The target is ribulose-phosphate 3-epimerase, an enzyme of the pentose phosphate pathway. The site is mostly loops, which present aromatic side chains and a glycine-rich stretch of backbone.

Target sequence: MPSAVVAPSLLAADHGDFAGGIRTIEEAGLGWVHLDIMDGHFVPNISFGPQVIAALRPRTKLHFDVHLMLTHPDRFVAAFAQAGAERLTVHVEADHDVATTLAAIKAAGLQAGIAMNPDTDPRRLLPYLDDVDLALCMTVFPGFGGQAFMPAVLESIRFLTAERTRRGAGFRLEVDGGINTETGCLCRQAGADTFVAGTAFFKAPDRRAFAQSLTA

Starting minibinder, 93 residues: MSPVQVSAEDQRAFYQAWRLLMRSGDLALAARLAALYQGLQDLSEAADDDDDDDDDEASRRRYRRDFRPVLPRLRALLKRVFRRASRHHHHHQ

Structure prediction before any mutation:
Amino acid sequence: MPSAVVAPSLLAADHGDFAGGIRTIEEAGLGWVHLDIMDGHFVPNISFGPQVIAALRPRTKLHFDVHLMLTHPDRFVAAFAQAGAERLTVHVEADHDVATTLAAIKAAGLQAGIAMNPDTDPRRLLPYLDDVDLALCMTVFPGFGGQAFMPAVLESIRFLTAERTRRGAGFRLEVDGGINTETGCLCRQAGADTFVAGTAFFKAPDRRAFAQSLTA
Amino acid sequence: MSPVQVSAEDQRAFYQAWRLLMRSGDLALAARLAALYQGLQDLSEAADDDDDDDDDEASRRRYRRDFRPVLPRLRALLKRVFRRASRHHHHHQ
Repeated sequence: MPSAVVAPSLLAADHGDFAGGIRTIEEAGLGWVHLDIMDGHFVPNISFGPQVIAALRPRTKLHFDVHLMLTHPDRFVAAFAQAGAERLTVHVEADHDVATTLAAIKAAGLQAGIAMNPDTDPRRLLPYLDDVDLALCMTVFPGFGGQAFMPAVLESIRFLTAERTRRGAGFRLEVDGGINTETGCLCRQAGADTFVAGTAFFKAPDRRAFAQSLTA
Repeated sequence: MSPVQVSAEDQRAFYQAWRLLMRSGDLALAARLAALYQGLQDLSEAADDDDDDDDDEASRRRYRRDFRPVLPRLRALLKRVFRRASRHHHHHQ
């Protein structure tokens, strides 16, 4: 089981001061930032793209955990690699040949991840679990912050945990959506080890203590 | 309780409806649906995360005016979208 990680989502930071959001993450003693890329077609919102990532790359040593909520993520692998991404996570539901996209990510020298939405059968990930460093179970439908955690996804988290054990695999199991101390505990008990938190992290009175509560 | 909160079922229904509209090319209605949903989430966050300890009448009046009409409107729009998708499916078969 990989060591636990908290990856604050920059989507929940001040969009007029992303560098400030990065500093807030660093001051909390954390090593990852989660970067949500939305195209308005795969999800009902637009966020930011490779230019923001490229601007932030020289300002921090944080690990860039890039989540591509794009209809055609295969078209943007090179752009995000050049921008300084370290992991690209693509959705199984998106319009691409998933195996080919994962291979392209790895050929670009990046870590590869596979994501699923709350209403997707986790069995759809099975062909790809030996090809990724991370599996992301969305615990809300992606597109907006502040949405309520969906407990039904715990079954998918448990399924992927059992599959990881059965394979002797080392991929991280990440959760994103409505993650706070209580829901993070539920996900951790189900076998998640990587926790994306947005609003709950940035609005916490003590961000270091909040992050520790997710990994205890 | 929290009558302002969007349930997991409403969240799922919104997303299914939005996907249907996007697939059918009805981008104006998809945008209206998304705007209603975003507005509901913004109102829910304001009610939960407000530093005001104000339980006065003005706060209750704003809640009744602003939030309560949005949820039924969202649900009504969702029903219309699903009804349209059902008729469209029948025409293609």

The binder's first helix lies across target residues H41 to P44 and the loop from F141 to M150, while its second helix meets target F144 and Q147. All structures and outcomes here are computed, not measured.

## Mutant 1: Q11→W

Versus the running best, initially the starting design, Q11→W is predicted to bind worse. On the first helix, Q11 hydrogen-bonds to the backbone of target F141 and A148. Tryptophan rests against target F144 and Q147 without replacing those bonds, and polar contacts from binder R19, Y37 and D49 also disappear. A slim amide seems to suit this backbone better than a bulky ring.

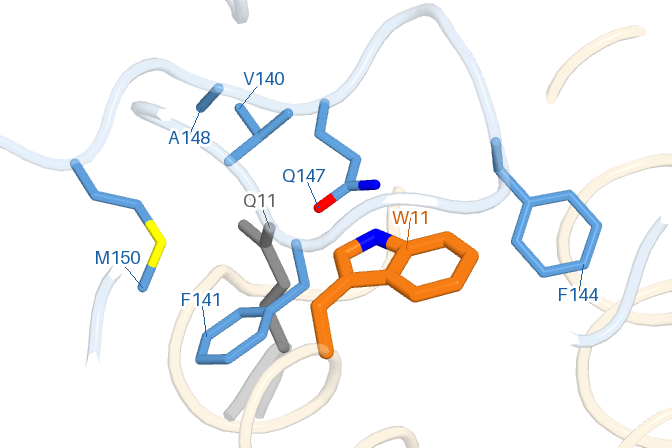
Q11→W near target F141, F144, Q147 and A148, with the old side chain gray, the new one orange and target residues blue. Here and below, any dashes link polar atoms that lie close in one sampled model; the discussion ignores those that don't recur across predictions.

## Mutant 2: F14→H

If F14→H is introduced, the prediction is no real change in binding. F14, on the first helix, lies against target P44 and F144. Histidine keeps only the F144 contact, and binder Y15 gains a hydrogen bond to the target's F42 backbone. A smaller, more polar ring is apparently adequate.

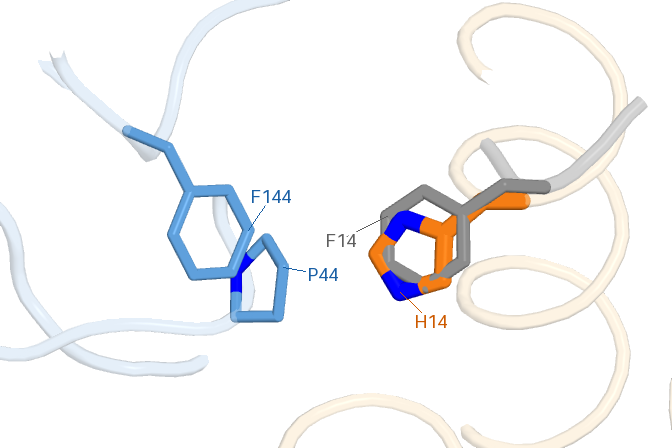
F14→H beside target P44 and F144.

## Mutant 3: Q41→Y

Q41→Y appears inconsequential for predicted binding. From the second helix, glutamine only grazes target G146 and Q147. Tyrosine settles against them, but covering this part of the loop brings no evident reward.

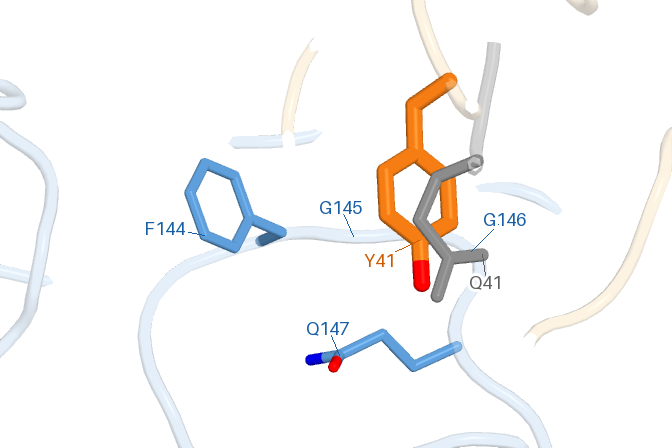
Q41→Y beside target F144 to Q147.

## Mutant 4: Y15→N + Y37→Q

Given Y15→N + Y37→Q, predicted binding drops sharply. Binder Y15 normally leans on target F141, while binder Y37 contacts target F144 and hydrogen-bonds to Q147. The mutant cannot be placed reliably on the target. Stripping an aromatic surface from each helix is a plausible cause, though the effects cannot be separated.

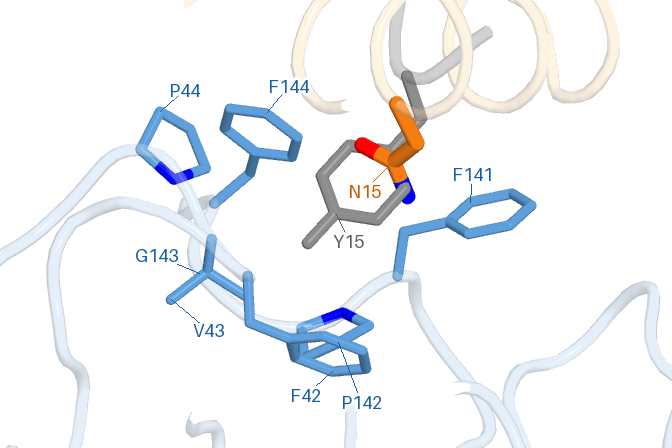
Y15→N with target F42 to P44 and F141 to F144.

## Mutant 5: F14→H + Y15→E + Y37→L

F14→H + Y15→E + Y37→L is expected to make a far poorer binder than the running best. Again there is no trustworthy bound arrangement. Since H14 is tolerated alone, suspicion falls on the tyrosine replacements: glutamate would bring charge to target F141, and leucine cannot hydrogen-bond to target Q147 through its side chain.

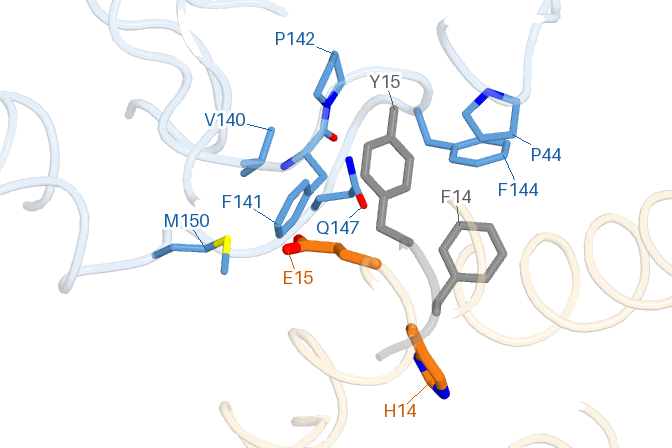
Y15→E + F14→H, laid onto the earlier design's pose, near target P44, F141 and F144.

## Mutant 6: V6→I + Q41→F + D49→F

With V6→I + Q41→F + D49→F in place, modelled binding is about the same as for the running best. I6, like valine, just brushes target A148, and F41 covers target F144, G146 and Q147. Loop residue D49 gives up its salt bridge to target K203, which binder E45 takes over. These changes may cancel, or each may matter little.

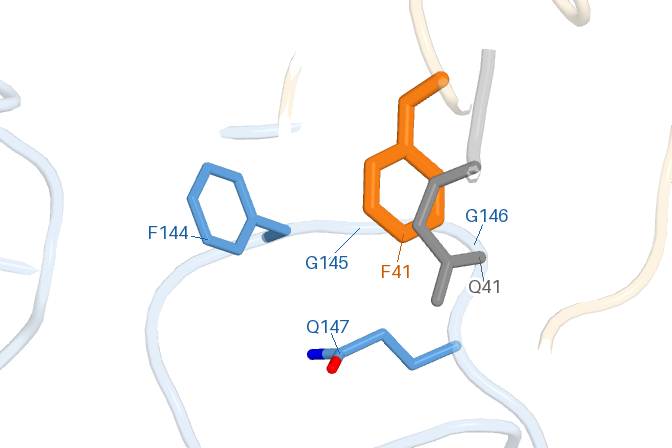
Q41→F beside target F144 to Q147.

## Mutant 7: F14→V

Compared with the running best, F14→V is predicted to bind far worse. The short, branched valine loses hold of target P44 and F144, and binder Q11 loses its hydrogen bonds to the target's F141 and A148 backbone. The ring therefore seems to help position the loop for Q11. New contacts from binder R12 and Q16 to target D119 do not compensate.

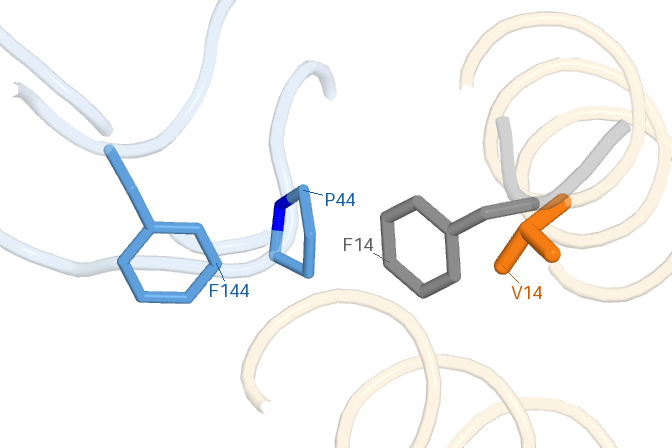
F14→V beside target P44 and F144.

## Mutant 8: F14→L + D49→L

If F14→L + D49→L is introduced, the computed verdict is a large impairment. L14 makes no lasting target contact, Q11 again loses its bonds to the target backbone, and L49 only skims target K203. The resemblance to F14→V points to position 14, where hydrophobicity seems insufficient without a flat ring.

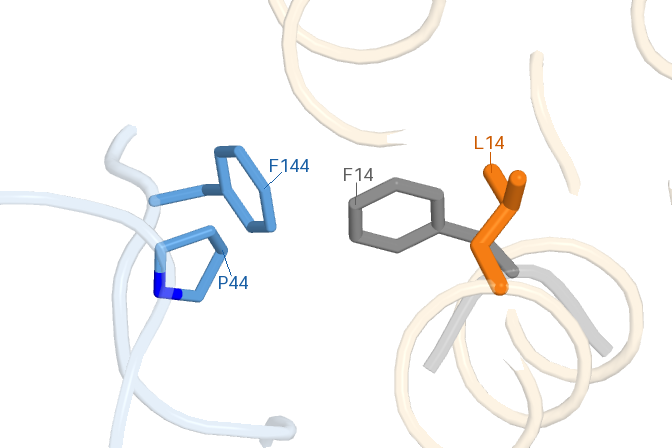
F14→L beside target P44 and F144.

## Mutant 9: D49→G

D49→G looks neutral for predicted binding. Glycine removes the salt bridge to target K203, and nothing replaces it. An ion pair from a presumably flexible, solvated loop often contributes little, which also suggests that F14→L causes the previous loss.

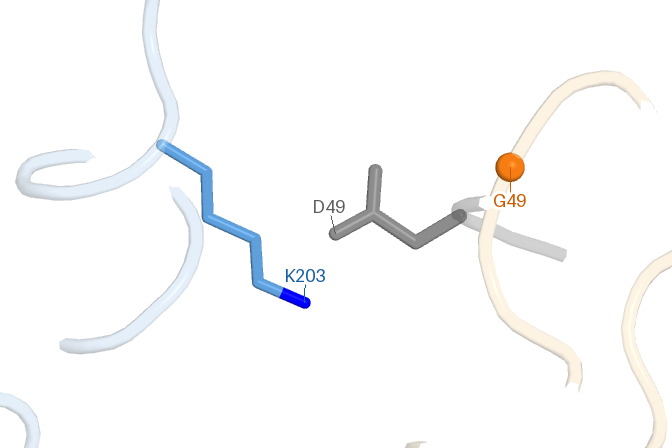
D49→G with target K203.

## Mutant 10: A8→V + R19→H + Y37→F

Given A8→V + R19→H + Y37→F, computed binding stays level. V8 retains contact with target M150. H19 trades the salt bridge with target D119 for a hydrogen bond to the F42 backbone, while binder R12 picks up D119. F37 rests on target F144 and Q147 without tyrosine's hydrogen bond, suggesting that the ring matters more than the hydroxyl.

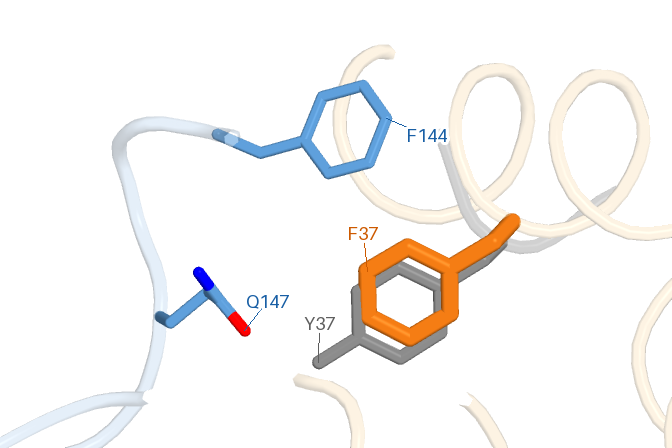
Y37→F beside target F144 and Q147.

## Mutant 11: L43→I + E57→R

L43→I + E57→R is expected to give a better binder, and this mutant becomes the running best. Neither position, on the second and third helices respectively, holds a target contact before or after. The contacts do not explain the gain; an effect on the binder's own fold is possible.

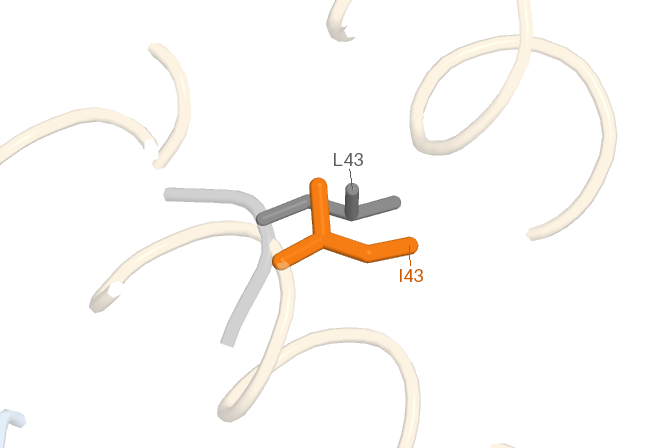
L43→I, with no target residue close enough to draw.

## Mutant 12: Q41→S

With Q41→S in place, predicted binding roughly matches the running best, so the substitution is not kept. Serine preserves the contact glutamine now makes with target F144 and hydrogen-bonds to the G145 backbone. Binder V6 pairs its backbone with target G146 and A148, but binder Q5 loses its bond to G146, and Q11 and R12 lose some packing, perhaps offsetting the gains.

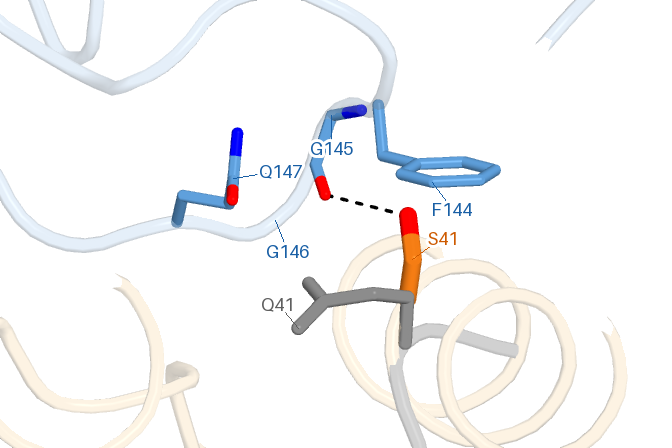
Q41→S beside target F144 to Q147.

## Mutant 13: A8→L + R12→Q + E45→K

Versus the running best, A8→L + R12→Q + E45→K is predicted to bind about equally well. L8 only brushes target A148 to P151, where alanine sits against M150. Q12 keeps arginine's packing on target F141 and M150, so charge seems unnecessary there. Binder position 45 stays disengaged with either charge.

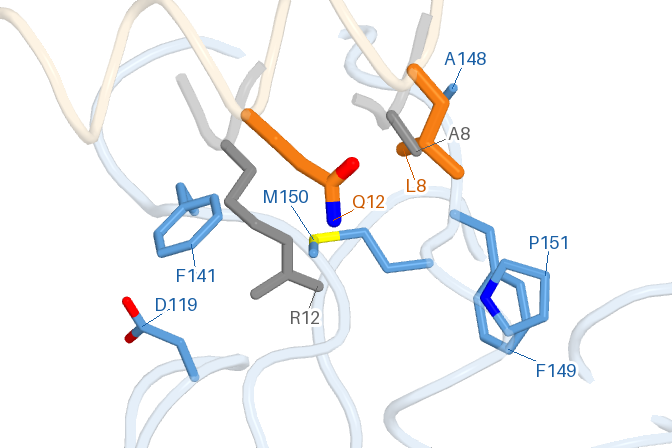
R12→Q + A8→L near target D119, F141 and A148 to P151.

## Mutant 14: Q11→Y + F14→V + D49→R

If Q11→Y + F14→V + D49→R is introduced, binding is expected to suffer badly. Y11 bonds to the target backbone at G146 instead of F141 and A148. V14 touches target F144 rather than P44, and R49 loses target K203. F14→V is very costly alone, so it could account for much of this.

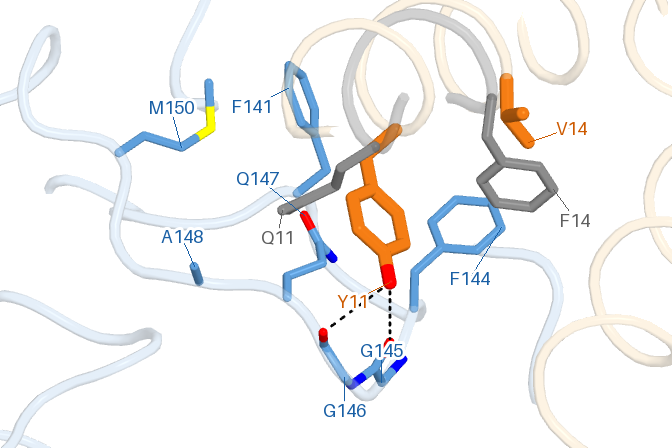
Q11→Y + F14→V near target F141, F144 and G146 to A148.

## Mutant 15: Q11→H + Q16→F + A34→V

Q11→H + Q16→F + A34→V appears detrimental to modelled binding. H11 keeps the bond to the target's F141 backbone and adds one to Q147, but misses A148. F16 gains contact with target F141, V34 remains marginal at target P44, and binder Q5 and A8 lose contacts. Histidine may be an incomplete mimic of glutamine, though its effect is not isolated.

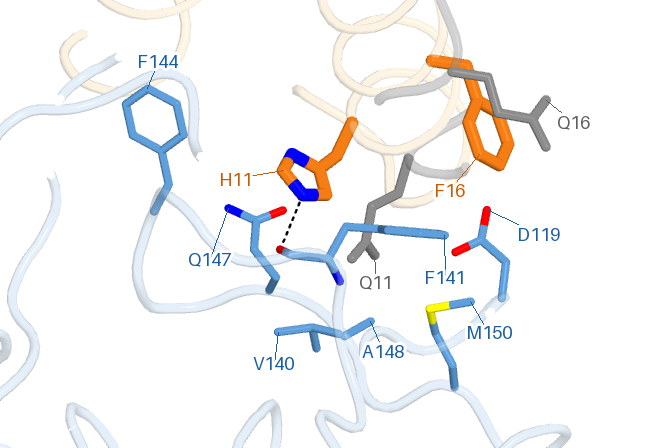
Q11→H + Q16→F near target D119, F141, Q147 and A148.

## Mutant 16: F14→Y + Q38→M

Given F14→Y + Q38→M, predicted binding falls steeply. In the running best, F14 contacts target P44 and Q38 contacts target F144; the mutant has no dependable placement to compare. The added hydroxyl may fit poorly, but methionine could also be responsible.

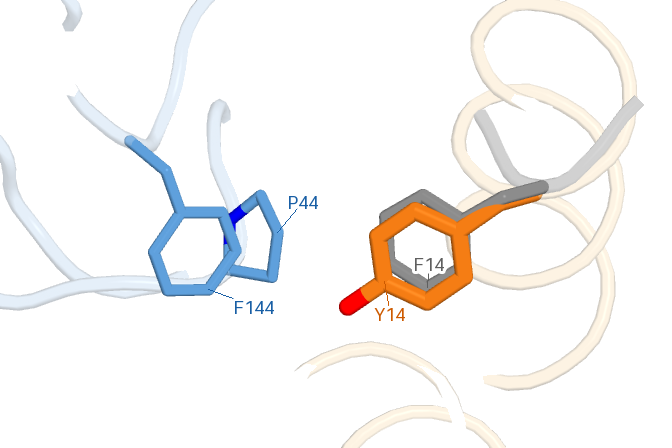
F14→Y with target P44 and F144.

## Mutant 17: V6→I + Q41→S + E45→L

V6→I + Q41→S + E45→L is predicted to make a better binder than the running best, and replaces it. I6 pairs its backbone with target G146 and A148 and leans on Q147. Binder S41 and S44 hydrogen-bond to the backbone of target G145 and G146 respectively, and L45 covers these glycines, where glutamate makes no lasting contact. Since Q41→S alone is neutral despite similar backbone pairing, the added hydrophobic packing may tip the balance.

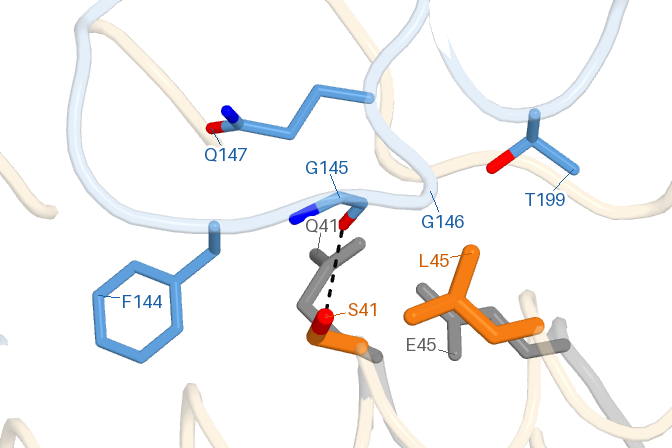
Q41→S + E45→L near target F144 to Q147 and T199.

## Mutant 18: D52→I

With D52→I in place, computed binding is stronger than for the running best, and the substitution is kept. Neither side chain at this loop position engages the target steadily. Elsewhere, binder Y15 exchanges a hydrogen bond to target N117 for one to the P142 backbone and gains contact with P44. Binder I6 settles against target G146, while binder D49 loses its salt bridge. Any benefit seems indirect, and its mechanism is unclear.

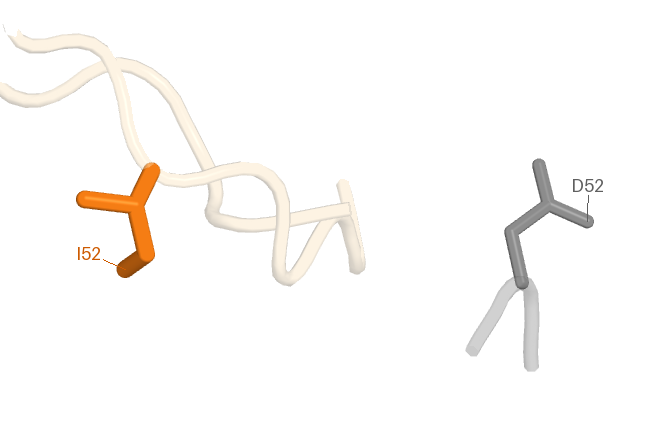
D52→I, with the old binder laid onto the new pose and no target residue close enough to draw.

## The overall best design

The best design carries V6→I + Q41→S + L43→I + E45→L + D52→I + E57→R. It is predicted to bind far better than the start, with a confidently modelled interface.

Final sequence: MSPVQISAEDQRAFYQAWRLLMRSGDLALAARLAALYQGLSDISLAADDDDIDDDDRASRRRYRRDFRPVLPRLRALLKRVFRRASRHHHHHQ

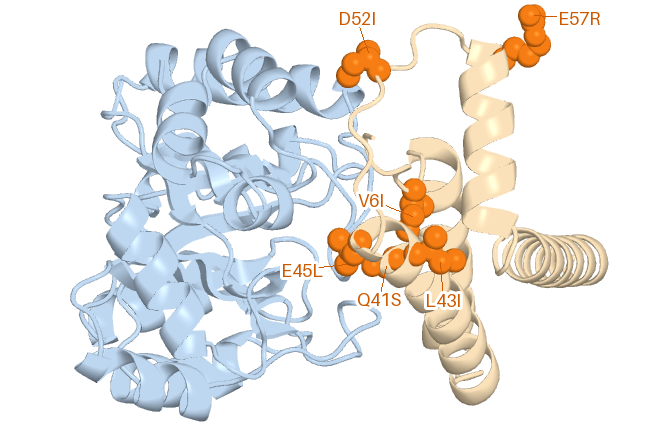
The final complex, with the target pale blue, the binder pale orange and side chains that differ from the start as orange spheres.

## What this target wants

On the binder's first helix, the predictions favor glutamine at 11 to bond with the target's F141 and A148 backbone, and a flat ring at 14 by target P44 and F144, either phenylalanine or histidine. Aromatics at binder positions 15 and 37 also seem preferred, judging from combined substitutions. Binder W18 covers target H41 to P44 and binder M22 touches H41, though neither is tested.

Around the target's glycine-rich loop, the predictions favor binder I6, S41 and L45 together, combining backbone hydrogen bonds with aliphatic packing; a large ring at 41 adds no clear benefit. Away from the interface, they favor I52 and the pair I43 and R57, for reasons the contacts leave open. The salt bridge from binder D49 looks dispensable. The predictions argue against large aromatics at 11, valine or leucine at 14, F14→Y paired with Q38→M, and removing the rings at 15 and 37 together.